Mutations at the interface of a minibinder and a CRM domain-containing protein

A phenylalanine, carried on a helix beside a β-strand, is the most distinctive residue of the site examined here. The target is a CRM domain-containing protein from Thermoprotei, possibly a single domain of it, and the binder is a helical minibinder of 94 residues. All structures and binding effects described below are inferred by computation, and none is measured.

Target sequence: MSKKLKELKKYCQQRKPDVRIGKAGISEGILKEIDRRLEEQGIVKVKILKAAFNVEKKDRFQIAKEVAEKLGAVLVEVRGKTFTVYREKRARRKNLKPVRE

Starting binder sequence: GMDFSNPEAALDFLAILLILGVPYKDAYAIAMRLRREKKKLSDEELVSIFEEYLREKYGDEESPEDFEKNLEISKDAMRPLLRQAARRRAAAAQ

The predicted pose of the binder on its target:
Amino acid sequence: MSKKLKELKKYCQQRKPDVRIGKAGISEGILKEIDRRLEEQGIVKVKILKAAFNVEKKDRFQIAKEVAEKLGAVLVEVRGKTFTVYREKRARRKNLKPVRE
Amino acid sequence: GMDFSNPEAALDFLAILLILGVPYKDAYAIAMRLRREKKKLSDEELVSIFEEYLREKYGDEESPEDFEKNLEISKDAMRPLLRQAARRRAAAAQ
Repeated sequence: MSKKLKELKKYCQQRKPDVRIGKAGISEGILKEIDRRLEEQGIVKVKILKAAFNVEKKDRFQIAKEVAEKLGAVLVEVRGKTFTVYREKRARRKNLKPVRE
Repeated sequence: GMDFSNPEAALDFLAILLILGVPYKDAYAIAMRLRREKKKLSDEELVSIFEEYLREKYGDEESPEDFEKNLEISKDAMRPLLRQAARRRAAAAQ
């Protein structure tokens, strides 16, 4: 708890996105990068570049939801042209179950 | 739900608020207030407290439509986080 809380506090104070989605759009490569960071830190801030909007022809909410769904992550925030996803770290090769209402 | 007579509940909720993007100072203040009140709150009561905070703190600074979309995303995000906290609590009790 205390170590996890300290890590969350540090992450939430940073402003810089971890990952940028650019002209390749929602590519396999960018999804693998976000997945890797979710496994490392549990929470990832993503910037959507102008080129990604042009390629995907989707608004910021649609892009954010698609990324979260494809990675089995919770979409926690969409702010400006950034969004944040969260996923509980897997205990070695454990499949995530979607949380449903 | 969470029982804030248990001090661990306040720490769990603080972590959830941080994940949801609440600045640490505000998240701490909310969690400590709930701890002092020692109430047992349902998931939907916790979501309502979070919604009230977001409306007060951020209101509609851009467009009402975008604010409402973001609000619903945030509320929807809290529910699985509360369920995950409940699952960890149940697993720890075994």

In the starting model, the binder's first helix rests Leu11, Leu14, Leu18 and Ile19 against target Met1, Leu5 and Leu8, while binder Leu20 meets target Val76. The fourth helix runs from target Arg60 and Phe61 along the strand bearing Val74, Val76 and Val78, and on to Tyr86 and Glu88. Each trial is compared with the working design, meaning the best design so far, which is initially the starting sequence.

(1) The binder is altered by Ala15→Glu + Tyr24→Glu, and its predicted grip on the target stays as it was. In the first helix, Ala15 only grazes target Leu5 and Leu8, whereas the longer glutamate lies against them and forms a salt bridge with target Arg92. In the second helix, Glu24 keeps the tyrosine's contact with target Lys9 and adds a salt bridge to it. The cost of drawing charged groups out of water may offset these new pairings. Neither mutation is kept.

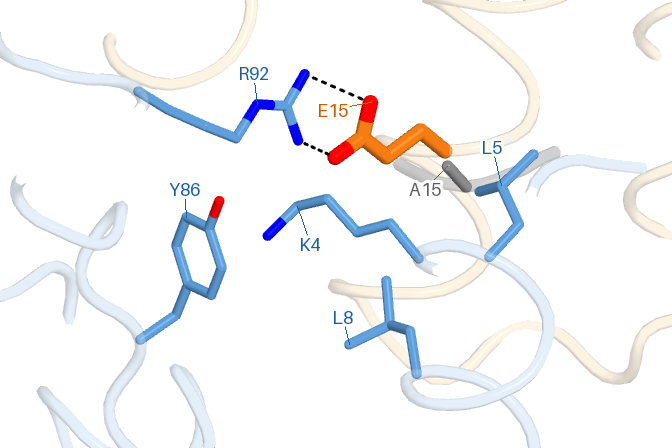
Binder Ala15→Glu near target Leu5, Leu8 and Arg92, with the old side chain in gray, the new one in orange and target residues in blue. Here and below, any dashes link polar atoms that lie close in one sampled model; the discussion ignores those that don't recur across predictions.

(2) Leu18→Trp + Tyr58→Glu, when placed in the working design, shifts predicted binding unfavorably. Binder Leu18 rests on target Leu8, and the tryptophan spreads further, over Leu5, Lys9 and Cys12, while binder Tyr24 loses its contact with that lysine. In the third helix, Tyr58 brushes target Arg79, but Glu58 finds no lasting partner. The bulky indole may displace a neighbor, or the tyrosine may matter more than its light contact suggests. The trial cannot separate these effects, and both mutations are dropped.

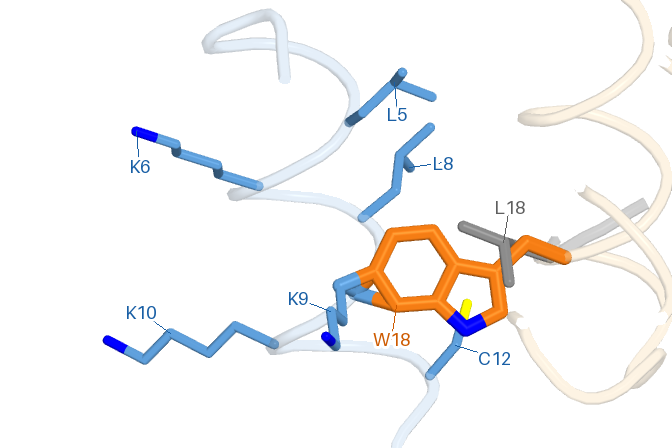
Binder Leu18→Trp beside target Leu5, Leu8, Lys9 and Cys12.

(3) The Lys69→Arg variant's modelled grip is no tighter or looser than before. Either side chain reaches from the fourth helix to lie against target Phe61, and arginine also pairs with target Asp59. Both offer the ring a long aliphatic stem, which may be the main contribution of this position. The working design retains Lys69.

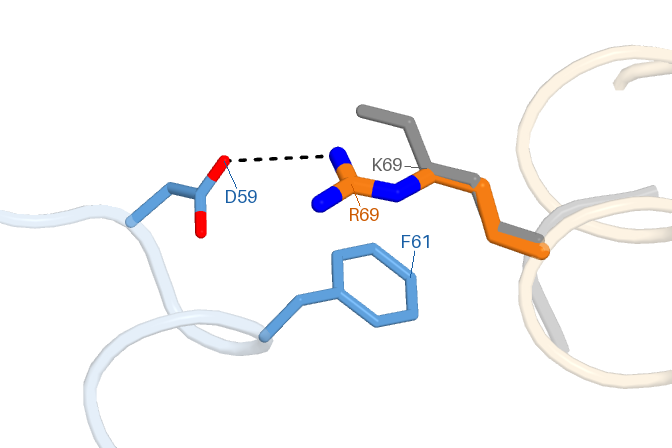
Binder Lys69→Arg with target Asp59 and Phe61.

(4) For the Glu8→Asp variant, the computed affinity holds steady. Binder Glu8 makes only glancing contact with target Met1, and the shorter aspartate has no persistent contact with the target. The charge is unchanged and there is little packing to lose, as fits a position on the margin of the interface. Glu8 stays.

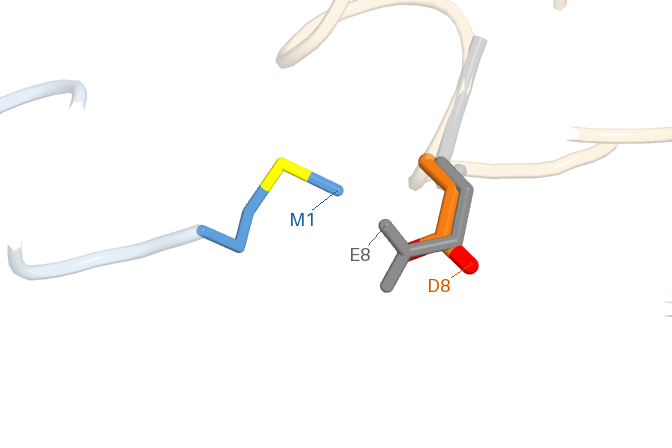
Binder Glu8→Asp near target Met1.

(5) For Leu11→Ile + Tyr24→Glu, the prediction is no difference in binding. Binder Leu11 lies against target Met1, whereas the β-branched isoleucine just skims target Leu5. Glu24 again forms a salt bridge with target Lys9, and again the variant shows no net benefit. A small gain there could be cancelling a small loss of packing at position 11, or both effects could be negligible. The working design is unchanged.

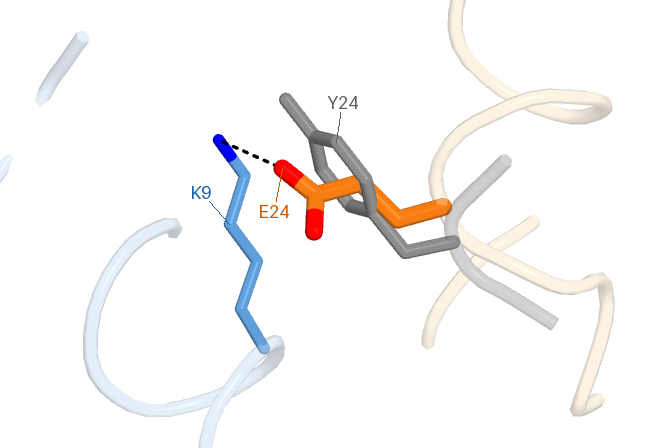
Binder Tyr24→Glu beside target Lys9.

(6) Introduced alone into the working design, Ala15→Glu produces no net change in predicted binding. Where alanine scarcely reaches target Leu5 and Leu8, glutamate settles against them and against target Lys4, which is now its salt-bridge partner. Elsewhere, binder Glu62 pairs with target Arg60. The switch from Arg92 in trial 1 to Lys4 here suggests that Glu15 has no strongly preferred partner. Ala15 is retained.

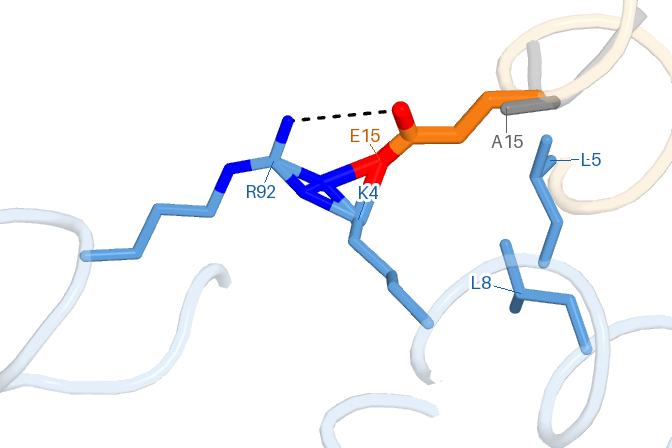
Binder Ala15→Glu among target Lys4, Leu5, Leu8 and Arg92.

(7) The binder is altered by Leu11→Glu + Phe13→Leu, and its predicted grip is thereby tightened. Position 11 exchanges its contact with target Met1 for packing against Leu5 and a hydrogen bond to the backbone of Ser2. A carboxylate plausibly suits this spot, since backbone amides near the start of a helix often lack partners. Position 13 has no stable target contact with either side chain, so any effect it has is probably indirect. Farther off, binder Glu62 pairs with target Arg60, and binder Asp66 and Ile73 gain contact with target Phe61 and Lys65, respectively. Neither mutation can be credited alone, and both enter the working design.

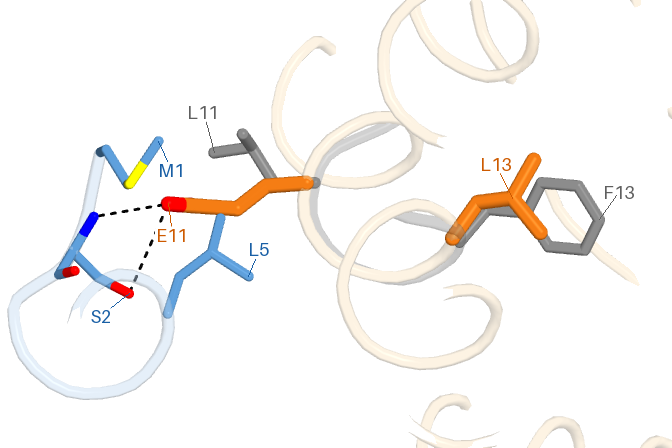
Binder Leu11→Glu + Phe13→Leu with target Met1, Ser2 and Leu5.

(8) Placing Glu62→Val + Asn70→Asp in the working design causes a large unfavorable shift in computed binding. Valine in the binder's loop cannot keep the salt bridge to target Arg60. Binder Asn70 lies against target Phe61 and Val78 and hydrogen-bonds to the Val78 backbone, while aspartate is left with only a faint touch on Val78. The contacts of binder Asp66 with Phe61 and of binder Ile73 with Lys65 also disappear. Aspartate lacks asparagine's hydrogen-bond donor, which would make it a poor partner for a backbone carbonyl, although the lost salt bridge may share the blame. Both mutations are discarded.

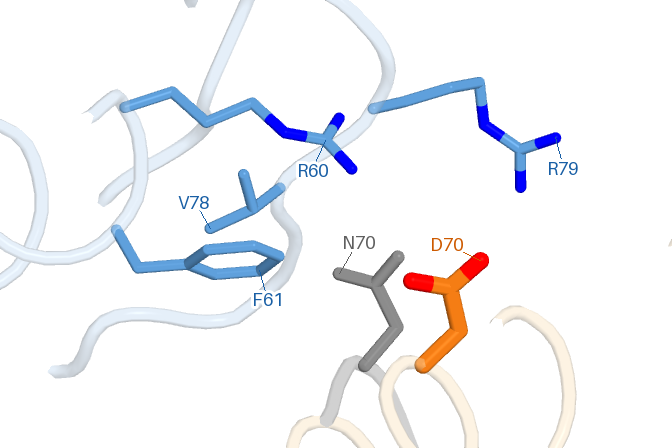
Binder Asn70→Asp near target Arg60, Phe61, Val78 and Arg79.

(9) The Asn70→Ser variant's predicted grip is tighter than before. Serine gives up the asparagine's packing against target Phe61 and Val78 but preserves the hydrogen bond to the Val78 backbone. Binder Ser74 now bonds to the backbone of target Val76, binder Gln84 bonds to target Glu88, and binder Ile19 reaches target Ile43, although binder Pro80 parts from target Val74. A reasonable inference is that the shorter donor lets the fourth helix sit more snugly along the strand. Ser70 is carried forward.

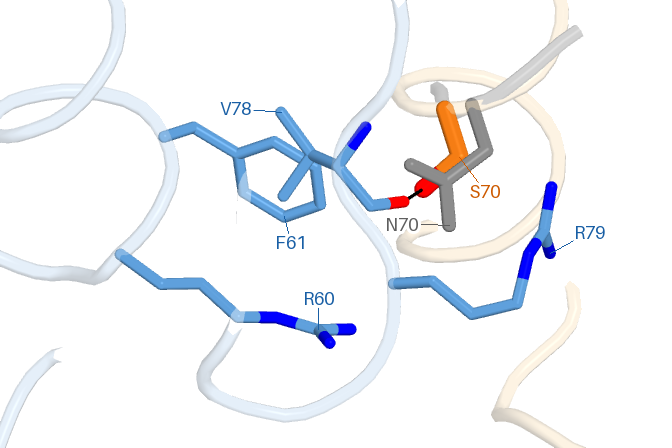
Binder Asn70→Ser near target Arg60, Phe61, Val78 and Arg79.

(10) For the Tyr24→Glu + Ser70→Tyr variant, the modelled affinity declines. Glu24 adds its familiar salt bridge to target Lys9, but Tyr70 loses the backbone hydrogen bond and only brushes target Phe61, Val78 and Arg79. Binder Leu18, Ile19 and Asp66 come away from target Leu8, Ile43 and Phe61, respectively, while binder Pro80 regains Val74. Because Glu24 appears in neutral variants in trials 1 and 5, the likelier cause is a ring too large for position 70. Neither mutation is adopted.

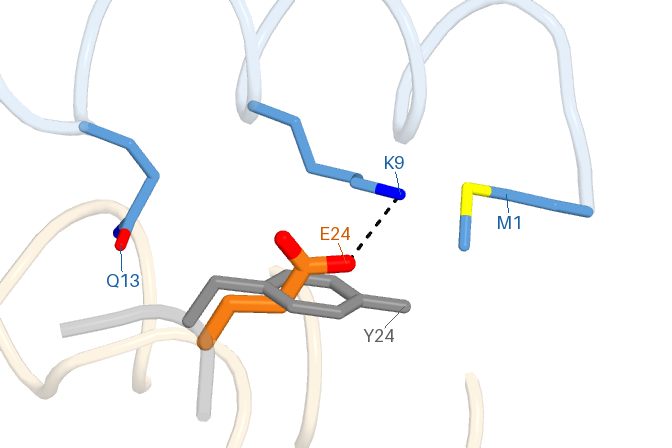
Binder Tyr24→Glu with target Met1, Lys9 and Gln13.

(11) For Ala15→Pro + Leu20→Lys, the prediction is far weaker binding. Pro15 meets target Leu5 more fully than alanine does, but proline lacks the amide hydrogen that a regular helix needs. Lys20 replaces the leucine's nonpolar contact with target Val76 by a hydrogen bond to its backbone. Binder Ser74 loses its own bond to that backbone, and binder Glu11 and Ile19 lose target Leu5 and Ile43, though binder Ile73 gains Val78. A distorted first helix, a charge beside a hydrophobic surface, or both could account for the result. The working design stands.

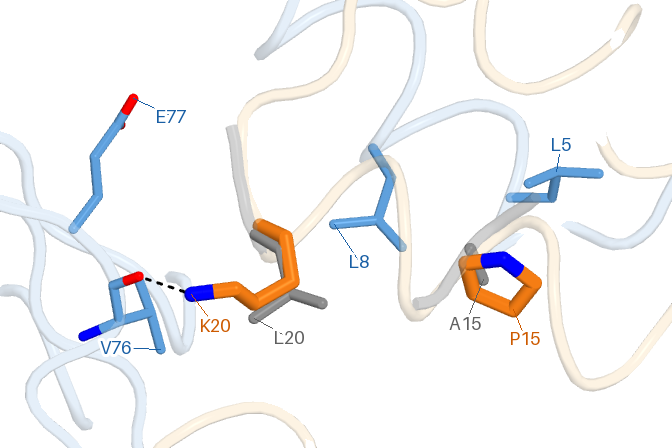
Binder Ala15→Pro + Leu20→Lys with target Leu5, Leu8, Val76 and Glu77.

(12) Introduced into the working design, Leu20→Asn + Ala77→Glu produces a large loss in predicted binding. Binder Leu20 and Ala77 converge on target Val76 from the first and fourth helices. The variant cannot be placed reliably on the target, so its new contacts are unknown. Surrounding a valine with polar and charged groups is probably costly, and glutamate may not fit where alanine does, but the share of each mutation is unresolved. Both are rejected.

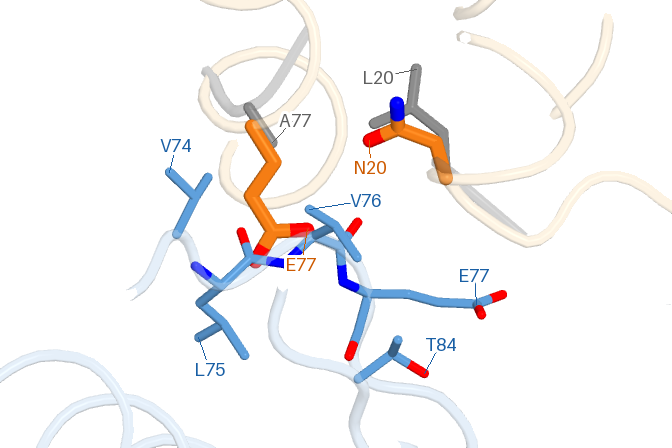
Binder Leu20→Asn + Ala77→Glu, laid onto the working design's pose, beside target Val74, Leu75, Val76 and Glu77.

(13) The binder is altered by Leu54→Met + Pro80→Ile, which tightens its computed grip. Position 54, in the third helix, makes marginal contact with target Arg79 before and after. Binder Pro80 has no steady partner at this stage, whereas Ile80 rests against target Val74. Binder Ile19 takes over from Leu20 at target Val76, and the hydrogen bond from binder Gln84 to target Glu88 lapses. Isoleucine may both cover nonpolar surface and regularize the fourth helix, though it is not tested apart from Met54. Both mutations join the working design.

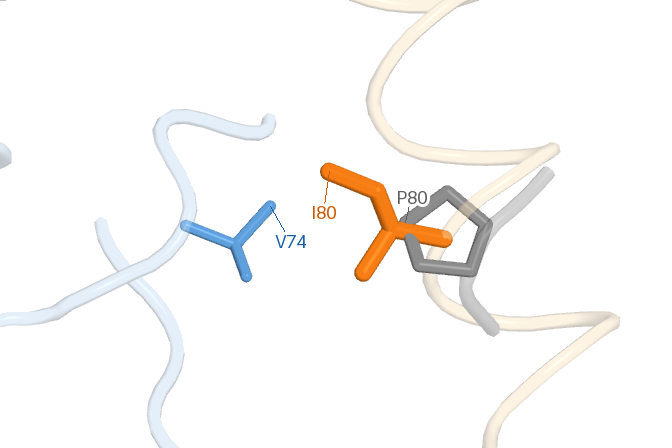
Binder Pro80→Ile beside target Val74.

(14) Glu62→Asp + Ile80→Val, when placed in the working design, leaves predicted binding where it was. Aspartate maintains the salt bridge to target Arg60, and the smaller valine only just reaches target Val74. Tolerance of this thinner contact hints that packing at position 80 does not by itself explain trial 13. Glu62 and Ile80 remain.

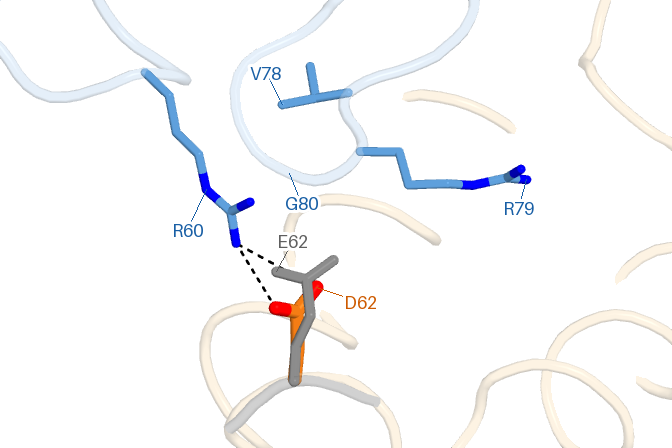
Binder Glu62→Asp near target Arg60, Val78, Arg79 and Gly80.

(15) The Lys25→Asp + Ser74→Arg variant's expected grip is about the same as before. Position 25 has no lasting target contact with either charge. Binder Arg74 gives up the serine's hydrogen bond to the target Val76 backbone, and instead lies along target Glu77 and forms a salt bridge with it. Binder Glu61 also pairs with target Arg79. The new interactions may roughly repay the lost bond, and neither mutation is kept.

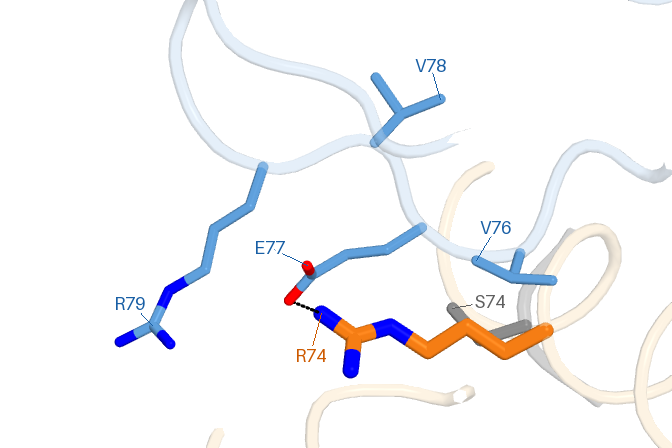
Binder Ser74→Arg alongside target Val76, Glu77, Val78 and Arg79.

(16) For the Glu11→Asn variant, the predicted affinity holds steady. In the current working design, binder Glu11 lies against target Leu5 without the Ser2 hydrogen bond of trial 7, and asparagine makes the same contact. A negative charge therefore seems unnecessary here. Glu11 is retained.

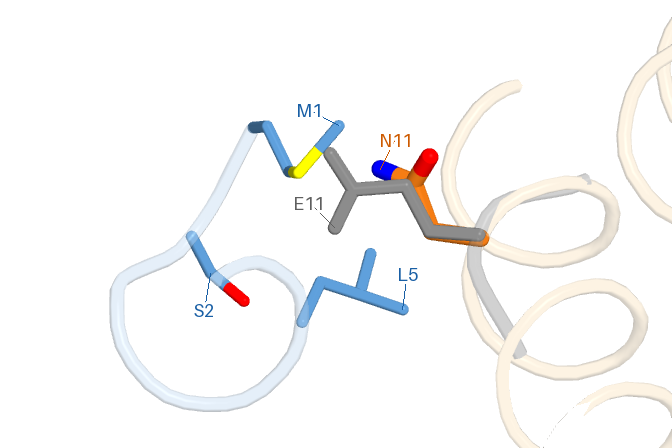
Binder Glu11→Asn with target Met1, Ser2 and Leu5.

The best design overall is that of trial 13, which carries Leu11→Glu + Phe13→Leu + Leu54→Met + Asn70→Ser + Pro80→Ile. It is predicted to bind far better than the starting design, and its interface is modelled with confidence.

Final binder sequence: GMDFSNPEAAEDLLAILLILGVPYKDAYAIAMRLRREKKKLSDEELVSIFEEYMREKYGDEESPEDFEKSLEISKDAMRILLRQAARRRAAAAQ

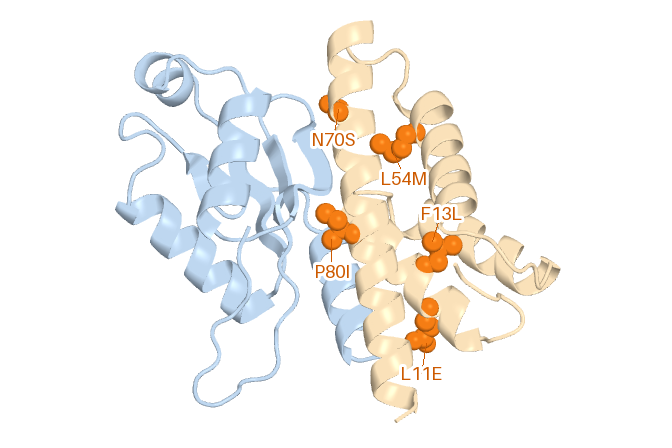
The final complex, with the target in pale blue, the binder in pale orange and side chains that differ from the start as orange spheres.

The predictions favor a binder that covers this target's nonpolar surface with aliphatic side chains. Binder Leu14 and Leu18 cover target Leu5, Leu8 and Cys12, and binder Ile19 spans Leu8, Ile43, Val76 and Tyr86. In the fourth helix, Ile73 meets target Phe61, Lys65 and Leu75, while Ala77, Ile80 and Leu81 meet target Val76, Val74 and Tyr86. Along the strand, the clearest preference is for a small hydrogen-bond donor at binder position 70, facing the Val78 backbone, with serine ahead of asparagine. Acidic residues at binder positions 62 and 66 complement target Arg60.

The models allow some latitude in the binder: lysine or arginine at 69, glutamate or asparagine at 11 and, in paired mutations, aspartate at 62, arginine at 74 and valine at 80. Extra salt bridges from positions 15, 24 and 69 bring no predicted gain. The features to avoid are all inferred from paired mutations: aspartate or a bulky ring at 70, polar or charged residues at 20 and 77, proline at 15, loss of the acid at 62, and tryptophan at 18 together with glutamate at 58. Above all, the predictions favor keeping target Val76 under nonpolar cover and the Val78 backbone hydrogen-bonded to a compact side chain.